# Editing a helical minibinder against bacterial cytochrome c

This site on bacterial cytochrome c poses a mixed chemical problem. Its helices display a small patch of methionine, leucine and tyrosine among side chains of both charges. A binder has to cover the nonpolar surface while offering partners to charged groups that water already solvates well.

Target sequence: MKKVILSILCLVFASSLYAQTKTEQSKLASDMRTMLAAVTDIQRAGFYNNKIGVKEAATKLIKSLDSLLTTDPTSYLPNDKADAGKFAKKREQMIKLYAEDLIVSIESENIEDAMDNYSRILNECTSCHSRIRTKAWK

Starting binder, 84 residues: DDEEEIERIMQSPEAQKALQRKAKQFLAIAEASGDDSPEEFEKLFRREAEFQARRFSKFSPEAQELFVAAAVRLMLQVAERLRQ

A model of the two together, with the target as the first chain:
């Protein structure tokens, strides 16, 4: 009887399903680390009056958002937050808009507007996290 | 008079084009996110107008409120026209 072969097939299916779930969670974590690095680089470059660095970091943030925007939000939302998918997508689009406005501000030599848009980016990040996380501040 | 200056600014082609651009950007976001209710547009436009009103922080509170109301009205009109 092929019970051992059947058991191996079940393990392969379970391993494949498990790997798919881990891959989706790893992609989100990687996207969030990339976005954190970009947001940090905007602040750092701004403190050093580095206009080129601010634009490069904002561009990196936009690229990471394009990657995140192609991810189905149900793949990373907790079950009790499943209704937050449209909210999350809207926050991601708003962050992208503010990052684009930040770049325009730098190109117009308006650092005050650039840093105002940086603060709007931070607010959107916090707003999304407050809605979709299951744990409060520690 | 701060209110007269705000009315002059709002009538300028530069202010109108900037607010039209914002209305178009928010409409595109609504389409991309699937959240395009008229109530959500008014909330977004008011938040944006209040953000832009920070440029007039030295103006009277009444003039700042005039700017916000006029900017929201213009952006809503543009969004309504573009959805037809």
């Amino acid at each position: 009887m092929k019970k051992v072969i059947l058991s191996i097939l079940c393990l392969v299916f379970a391993s494949s399903l498990y790997a798919q779930t881990k891959t989706e969670q790893s992609k989100l974590a990687s996207d969030m680390r990339t976005m954190l690095a970009a947001v940090t680089d905007i602040q750092r470059a701004g403190f050093y009056n580095n206009k080129i660095g601010v634009k490069e970091a904002a561009t990196k943030l936009i690229k990471s958002l394009d990657s995140l925007l192609t991810t189905d939000p149900t793949s990373y939302l907790p079950n009790d937050k499943a209704d937050a998918g449209k909210f999350a997508k809207k926050r991601e689009q708003m962050i992208k808009l503010y990052a684009e406005d930040l770049i325009v501000s730098i190109e117009s030599e308006n650092i005050e507007d650039a840093m105002d848009n940086y603060s709007r980016i931070l607010n959107e990040c916090t707003s999304c996290h407050s809605r979709i996380r299951t744990k409060a501040w520690k | 008079d701060d209110e007269e200056e705000i009315e002059r600014i709002m009538q300028s082609p530069e202010a109108q084009k900037a607010l039209q651009r914002k209305a178009k950007q928010f409409l595109a976001i609504a389409e991309a996110s699937g959240d395009d209710s008229p109530e959500e547009f008014e909330k977004l436009f008011r938040r944006e107008a209040e953000f832009q009103a920070r440029r007039f922080s030295k103006f009277s509170p009444e003039a700042q409120e005039l700017f916000v109301a006029a900017a929201v009205r213009l952006m809503l009109q543009v969004a309504e026209r573009l959805r037809q």

At the start, Gln25, Phe26 and Ile29 on the binder's second helix lie over the patch around target Met94 and Leu97, while binder Lys22 pairs with target Asp101. The following loop sits by target Lys90, and the third helix runs past target Asp113, Asp116, Arg120 and Glu124.

Every structure and every effect on binding here comes from computational prediction, and none is measured. Each variant is compared with its parent, the best design at that point.

## 1. E48A

E48A is predicted to impair binding severely. In the parent, Glu48 on the third helix forms a salt bridge with target Arg120. Alanine has neither the charge nor the reach for this, and the variant cannot be placed reliably on the target, which suggests that the pair anchors the complex.

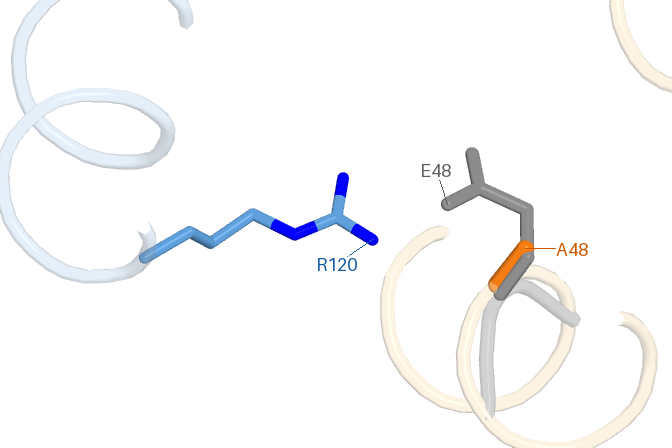
E48A near target Arg120, with the variant laid onto the parent's pose, the old side chain in gray, the new one in orange and the target residue in blue. Only one of the repeated predictions is pictured each time, with dashes for its possible hydrogen bonds; the text goes by what most predictions agree on, which may be fewer bonds.

## 2. R55G

Affinity is expected to stay about level with R55G. The third helix gives up the salt bridge from Arg55 to target Asp113, but neighboring Arg54 picks up that aspartate and also rests against target Asp116. The second arginine may make up for the first. The parent stays.

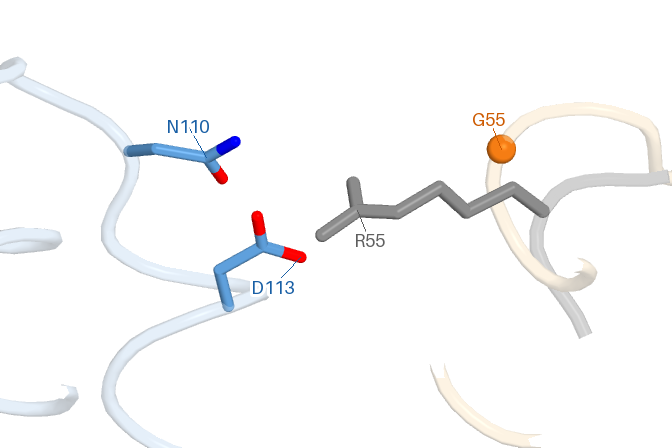
R55G, shown with target Asn110 and Asp113.

## 3. E40N

E40N is expected to reduce affinity. Glu40, on the third helix, pairs with target Lys90, whereas neutral asparagine finds no lasting partner. Binder Asp35 also loses Lys90, Phe26 leaves target Met94, and Arg47 drops its hydrogen bond to target Tyr98. New contacts along the second helix apparently fail to cover these losses.

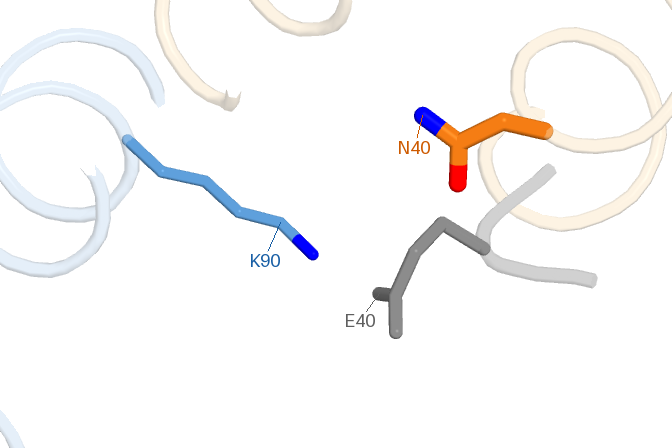
E40N beside target Lys90.

## 4. S33W

The edit S33W is predicted to impair binding. Ser33, on the second helix, lies against target Lys90. Tryptophan reaches target Met94 as well, but the binder shifts: its Ile29 loses Met94, Glu40 loses Lys90, and Arg47 loses its bond to target Tyr98. The large ring seems to win its contact by displacing others.

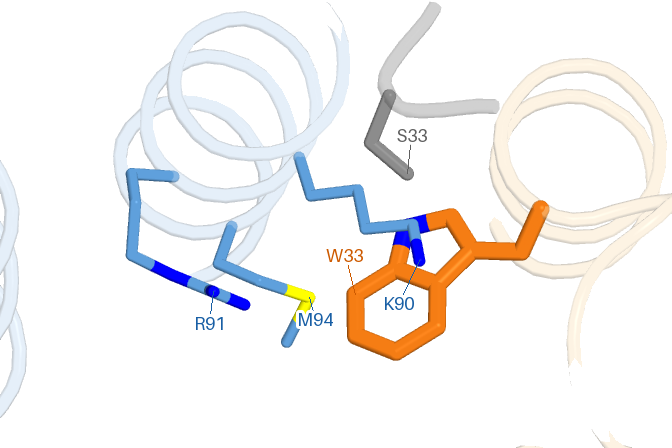
S33W with target Lys90, Arg91 and Met94, the parent binder laid onto the new pose.

## 5. R55E

Reversing a charge with R55E is predicted to leave binding essentially unchanged. The bridge to target Asp113 goes, and glutamate makes no consistent contact, while binder Arg54 settles against target Asp116 and Ser33 against target Lys89. Together with R55G, this implies that the Arg55 bridge is dispensable. The edit is not kept.

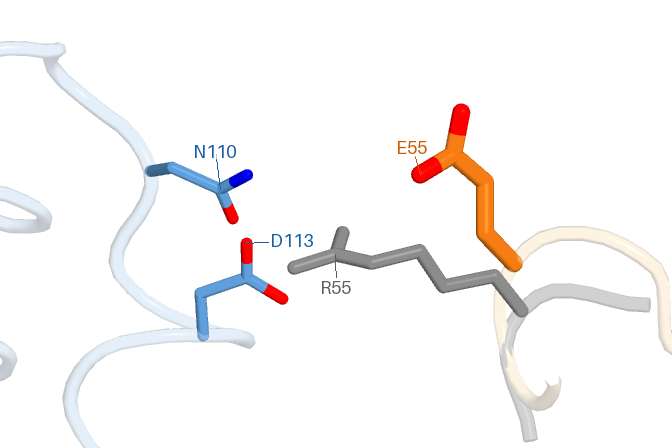
R55E near target Asn110 and Asp113.

## 6. K22I

K22I is expected to reduce affinity sharply. Lys22 ties the second helix to target Asp101 through a salt bridge, and with isoleucine there, no dependable bound arrangement emerges. A hydrocarbon side chain probably leaves that carboxylate without a partner it needs.

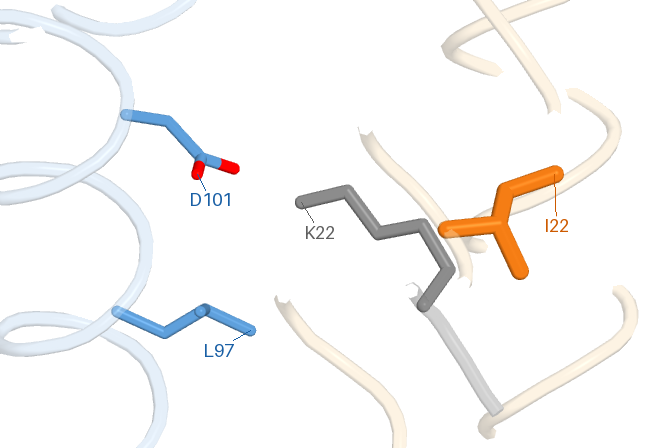
K22I with target Leu97 and Asp101, the variant laid onto the parent's pose.

## 7. E48H

With E48H, binding is predicted to be greatly impaired. Histidine is polar but cannot supply the negative charge that Glu48 presents to target Arg120, and the binder's position again becomes uncertain. Two quite different replacements now point to the carboxylate as the feature that matters.

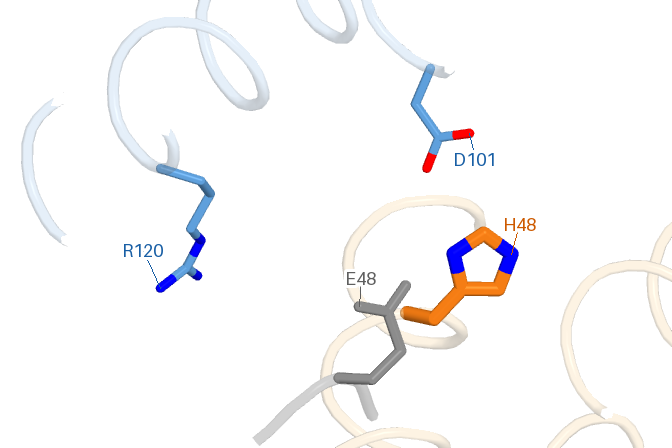
E48H, shown with target Asp101 and Arg120.

## 8. S33R

S33R is expected to reduce affinity by a wide margin. Serine fits against target Lys90, but the arginine variant yields no trustworthy complex from which to read contacts. Extra bulk and a positive charge beside the target's lysines are plausible causes.

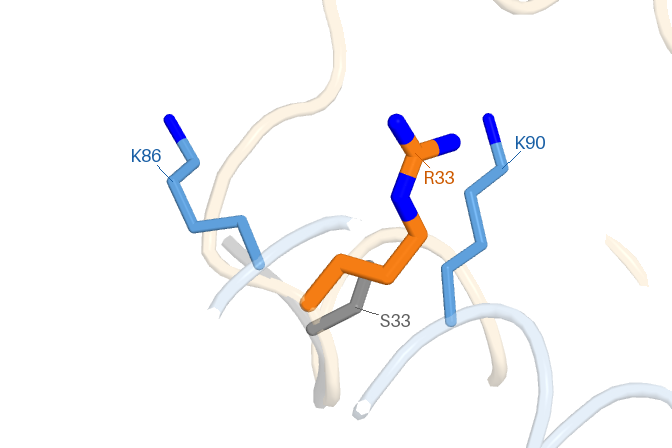
S33R near target Lys86 and Lys90, the variant laid onto the parent's pose.

## 9. D35G

D35G is predicted to improve binding, and this variant becomes the parent. The loop loses the salt bridge from Asp35 to target Lys90, but adjacent Asp36 takes it over. Glycine allows backbone angles that other residues resist, which may let the loop present Asp36 comfortably. The gain comes even though binder Glu40 releases Lys90 and Arg47 loses its hydrogen bond to target Tyr98.

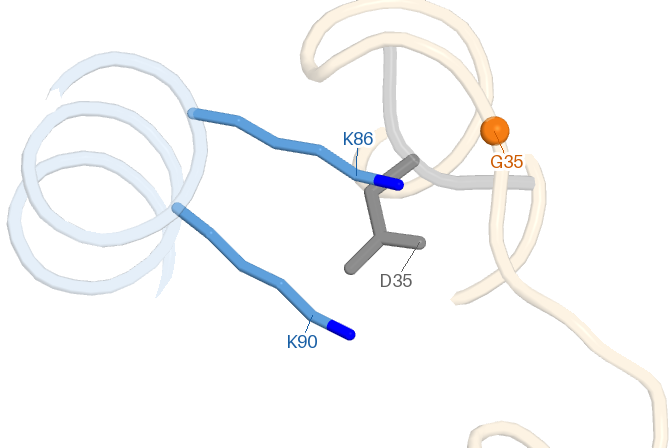
D35G with target Lys86 and Lys90.

## 10. A30Y

A30Y is predicted to impair binding heavily. Neither alanine nor tyrosine at this second-helix position keeps contact with the target, so the effect looks indirect. Binder Phe26 loses target Met94 and Arg47 loses its bridge to target Glu124, although Gln25, Ile29 and Ala32 gain contacts. The ring may disturb how the binder's own helices fit together.

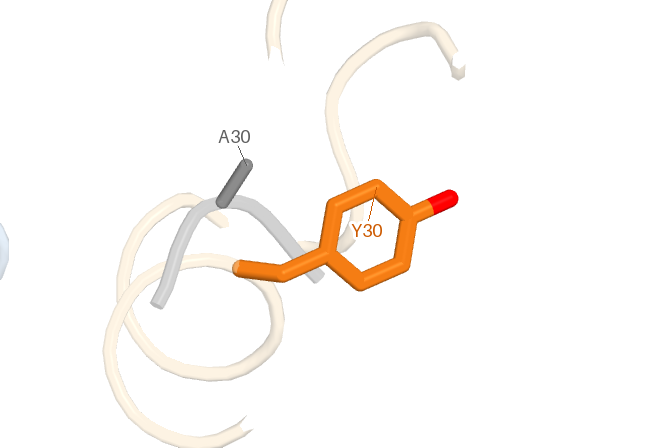
A30Y, with no target residue close enough to draw.

## 11. S33N

Affinity is expected to be reduced by S33N. In the current parent, Ser33 touches target Lys90 and hydrogen-bonds to target Gln93. Asparagine does both as well, so the contacts do not explain the decline.

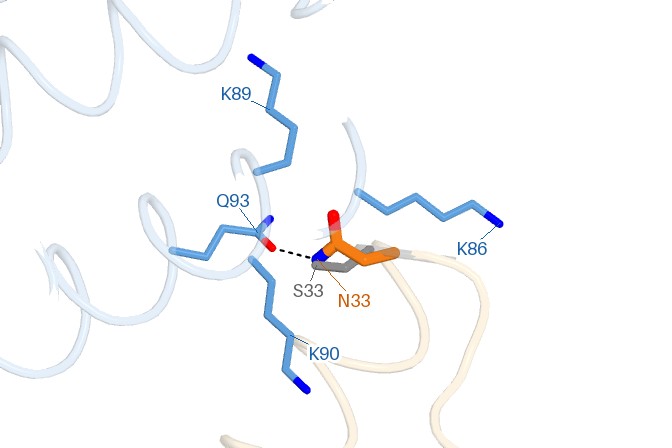
S33N among target Lys86, Lys89, Lys90 and Gln93.

## 12. F26Y

F26Y is expected to enhance affinity, and it joins D35G in the parent. The ring on the second helix still covers target Met94 and Leu97, while the added hydroxyl hydrogen-bonds to target Tyr98 and Arg120. Binder Arg47 also regains its bond to Tyr98. Tyrosine appears to suit this border between nonpolar and polar surface, since it preserves the packing and can both donate and accept a hydrogen bond.

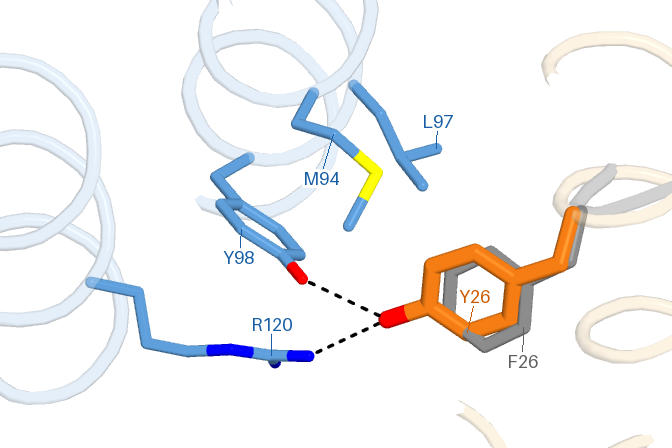
F26Y with target Met94, Leu97, Tyr98 and Arg120.

## 13. S37T

S37T is predicted to have little effect on binding. This loop position has no persistent target contact as either serine or threonine. Binder Leu44 gains a contact with target Met94, to no evident benefit, and the parent keeps its serine.

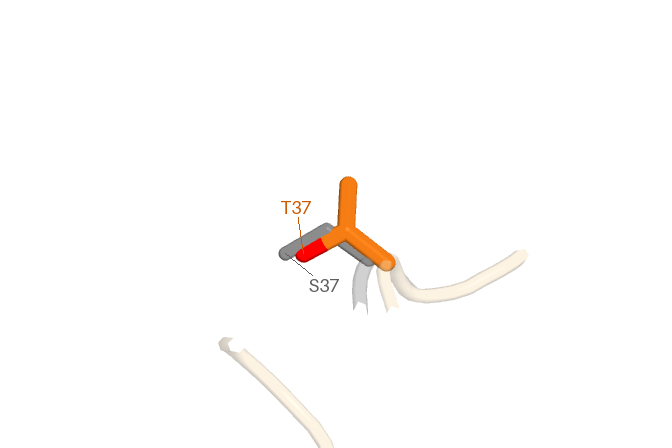
S37T, with no target residue near enough to be shown.

## 14. S33N

On the parent that now carries Tyr26, S33N is expected to leave affinity about the same. Here Ser33 only rests against target Lys90, so asparagine's hydrogen bond to target Gln93 is an addition. That may offset whatever it cost in variant 11: the same edit can fare differently on different parents. Serine is retained.

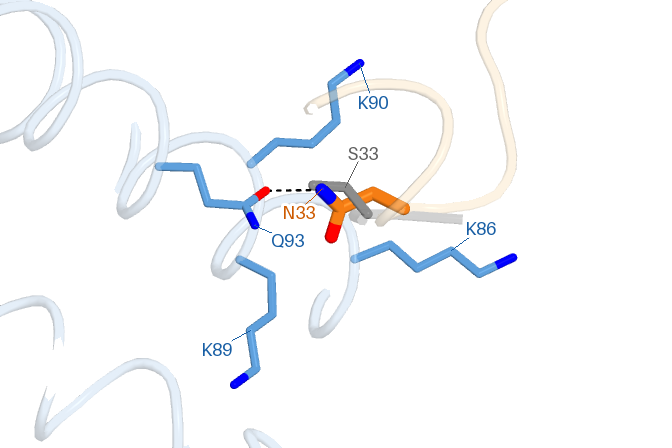
S33N, shown with target Lys86, Lys89, Lys90 and Gln93.

## 15. F51M

F51M is predicted to impair binding substantially. Phe51, on the third helix, lies across target Asp116 and Arg120, whereas methionine holds only Arg120. Gains elsewhere, including a bridge from binder Arg21 to target Asp101, do not rescue the variant. A flexible nonpolar chain seems a poor substitute for a broad, rigid ring.

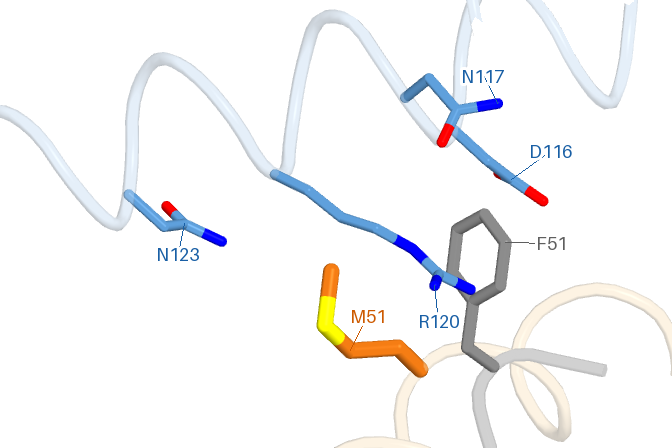
F51M with target Asp116, Asn117, Arg120 and Asn123.

## 16. G35E

The loop edit G35E is expected to reduce affinity. In this parent, the Gly35 backbone hydrogen-bonds to target Lys86. Glutamate instead lies against target Lys86 and Lys90 and forms a salt bridge with the latter. Binder Glu40 also regains Lys90, while Asp36 loses it. Both acids tried at position 35 trail glycine, suggesting that loop shape matters more than added contacts.

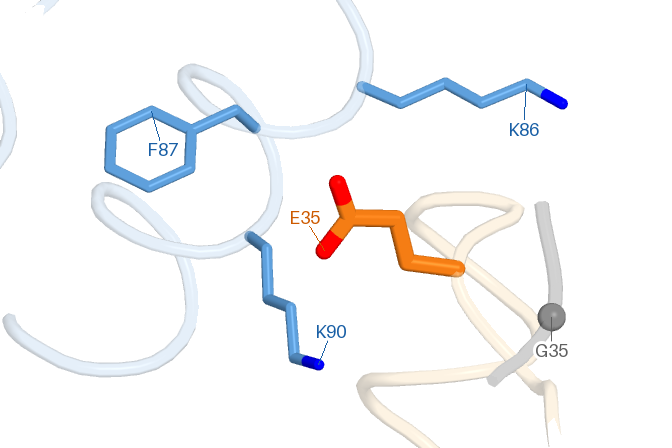
G35E beside target Lys86, Phe87 and Lys90.

## 17. F51Q

Binding is predicted to be strongly impaired by F51Q. Like methionine, glutamine keeps target Arg120 and loses target Asp116. Binder Tyr26 also loses its hydrogen bond to Arg120. The two replacements argue for the aromatic ring, which spans both target residues and may help orient the arginine.

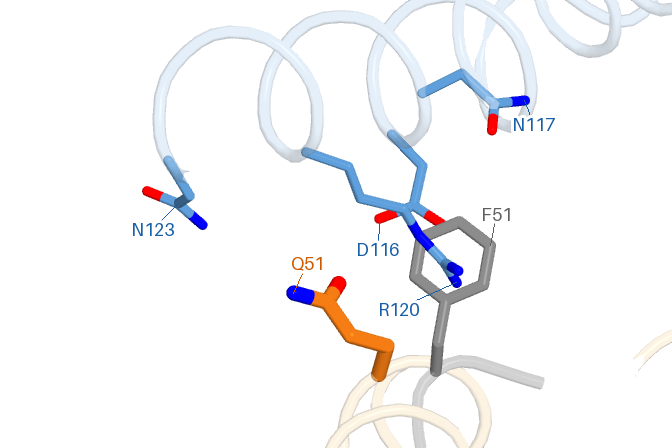
F51Q near target Asp116, Asn117, Arg120 and Asn123.

## 18. Q25R

Q25R is expected to reduce affinity greatly. On the second helix, arginine keeps glutamine's contact with target Leu97, adds a hydrogen bond to its backbone, and forms salt bridges with target Glu100 and Asp101. Only the bond from binder Arg47 to target Tyr98 is lost, so the contacts do not account for so large a drop.

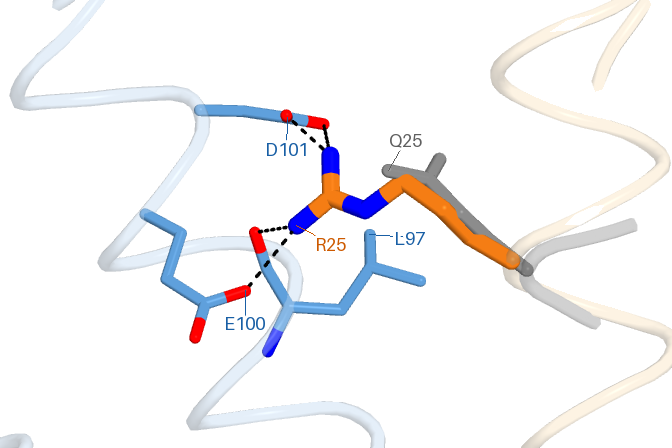
Q25R with target Leu97, Glu100 and Asp101.

## 19. S33E

S33E is predicted to impair binding. Glutamate extends serine's contact with target Lys90 to target Lys89, yet forms a salt bridge with neither. It may pay for partly burying a charge without gaining a properly placed partner.

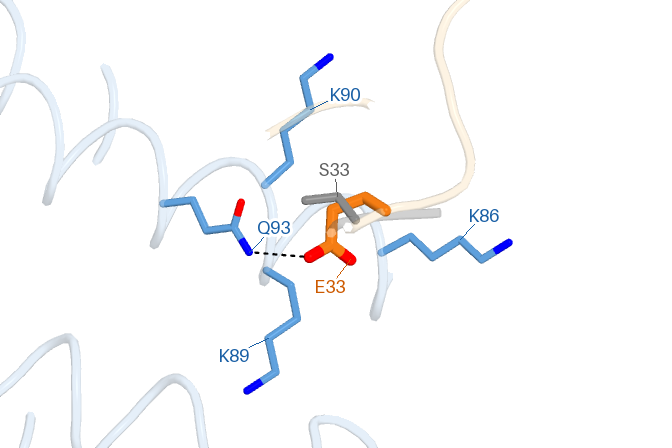
S33E among target Lys86, Lys89, Lys90 and Gln93.

## The final design

The best design is variant 12, F26Y+D35G. Its modelled interface is confident, and the two edits together are expected to enhance affinity greatly over the start.

Final sequence: DDEEEIERIMQSPEAQKALQRKAKQYLAIAEASGGDSPEEFEKLFRREAEFQARRFSKFSPEAQELFVAAAVRLMLQVAERLRQ

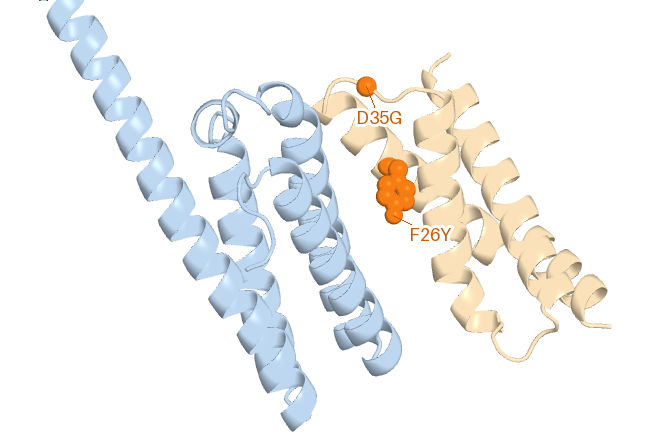
The whole final complex, with the target in pale blue, the binder in pale orange and the changes F26Y+D35G as orange spheres.

## What this target wants from a binder

The predictions favor an interface built around two aromatic rings. Binder Tyr26, flanked by Gln25 and Ile29, covers target Met94 and Leu97 and bonds to target Tyr98 and Arg120. Binder Phe51 spans target Asp116 and Arg120, where neither methionine nor glutamine substitutes.

They also favor particular charges: a lysine at binder position 22 for target Asp101, and a carboxylate at 48 for target Arg120. Binder Arg47 and Arg54 meet further target acids, though neither is tested by an edit, while position 55 tolerates both loss and reversal of its charge. In the loop, the preferred arrangement is glycine at 35, with Asp36 facing target Lys90.

For predicted affinity, binder positions 30 and 33 are best left small, with no tyrosine at the former and no long or bulky side chain at the latter. Arginine at 25 is also to be avoided, as is asparagine at 40, at least with the starting loop. Several variants add salt bridges and still lose ground, so a new charge pair is not sufficient reason to keep an edit at this site.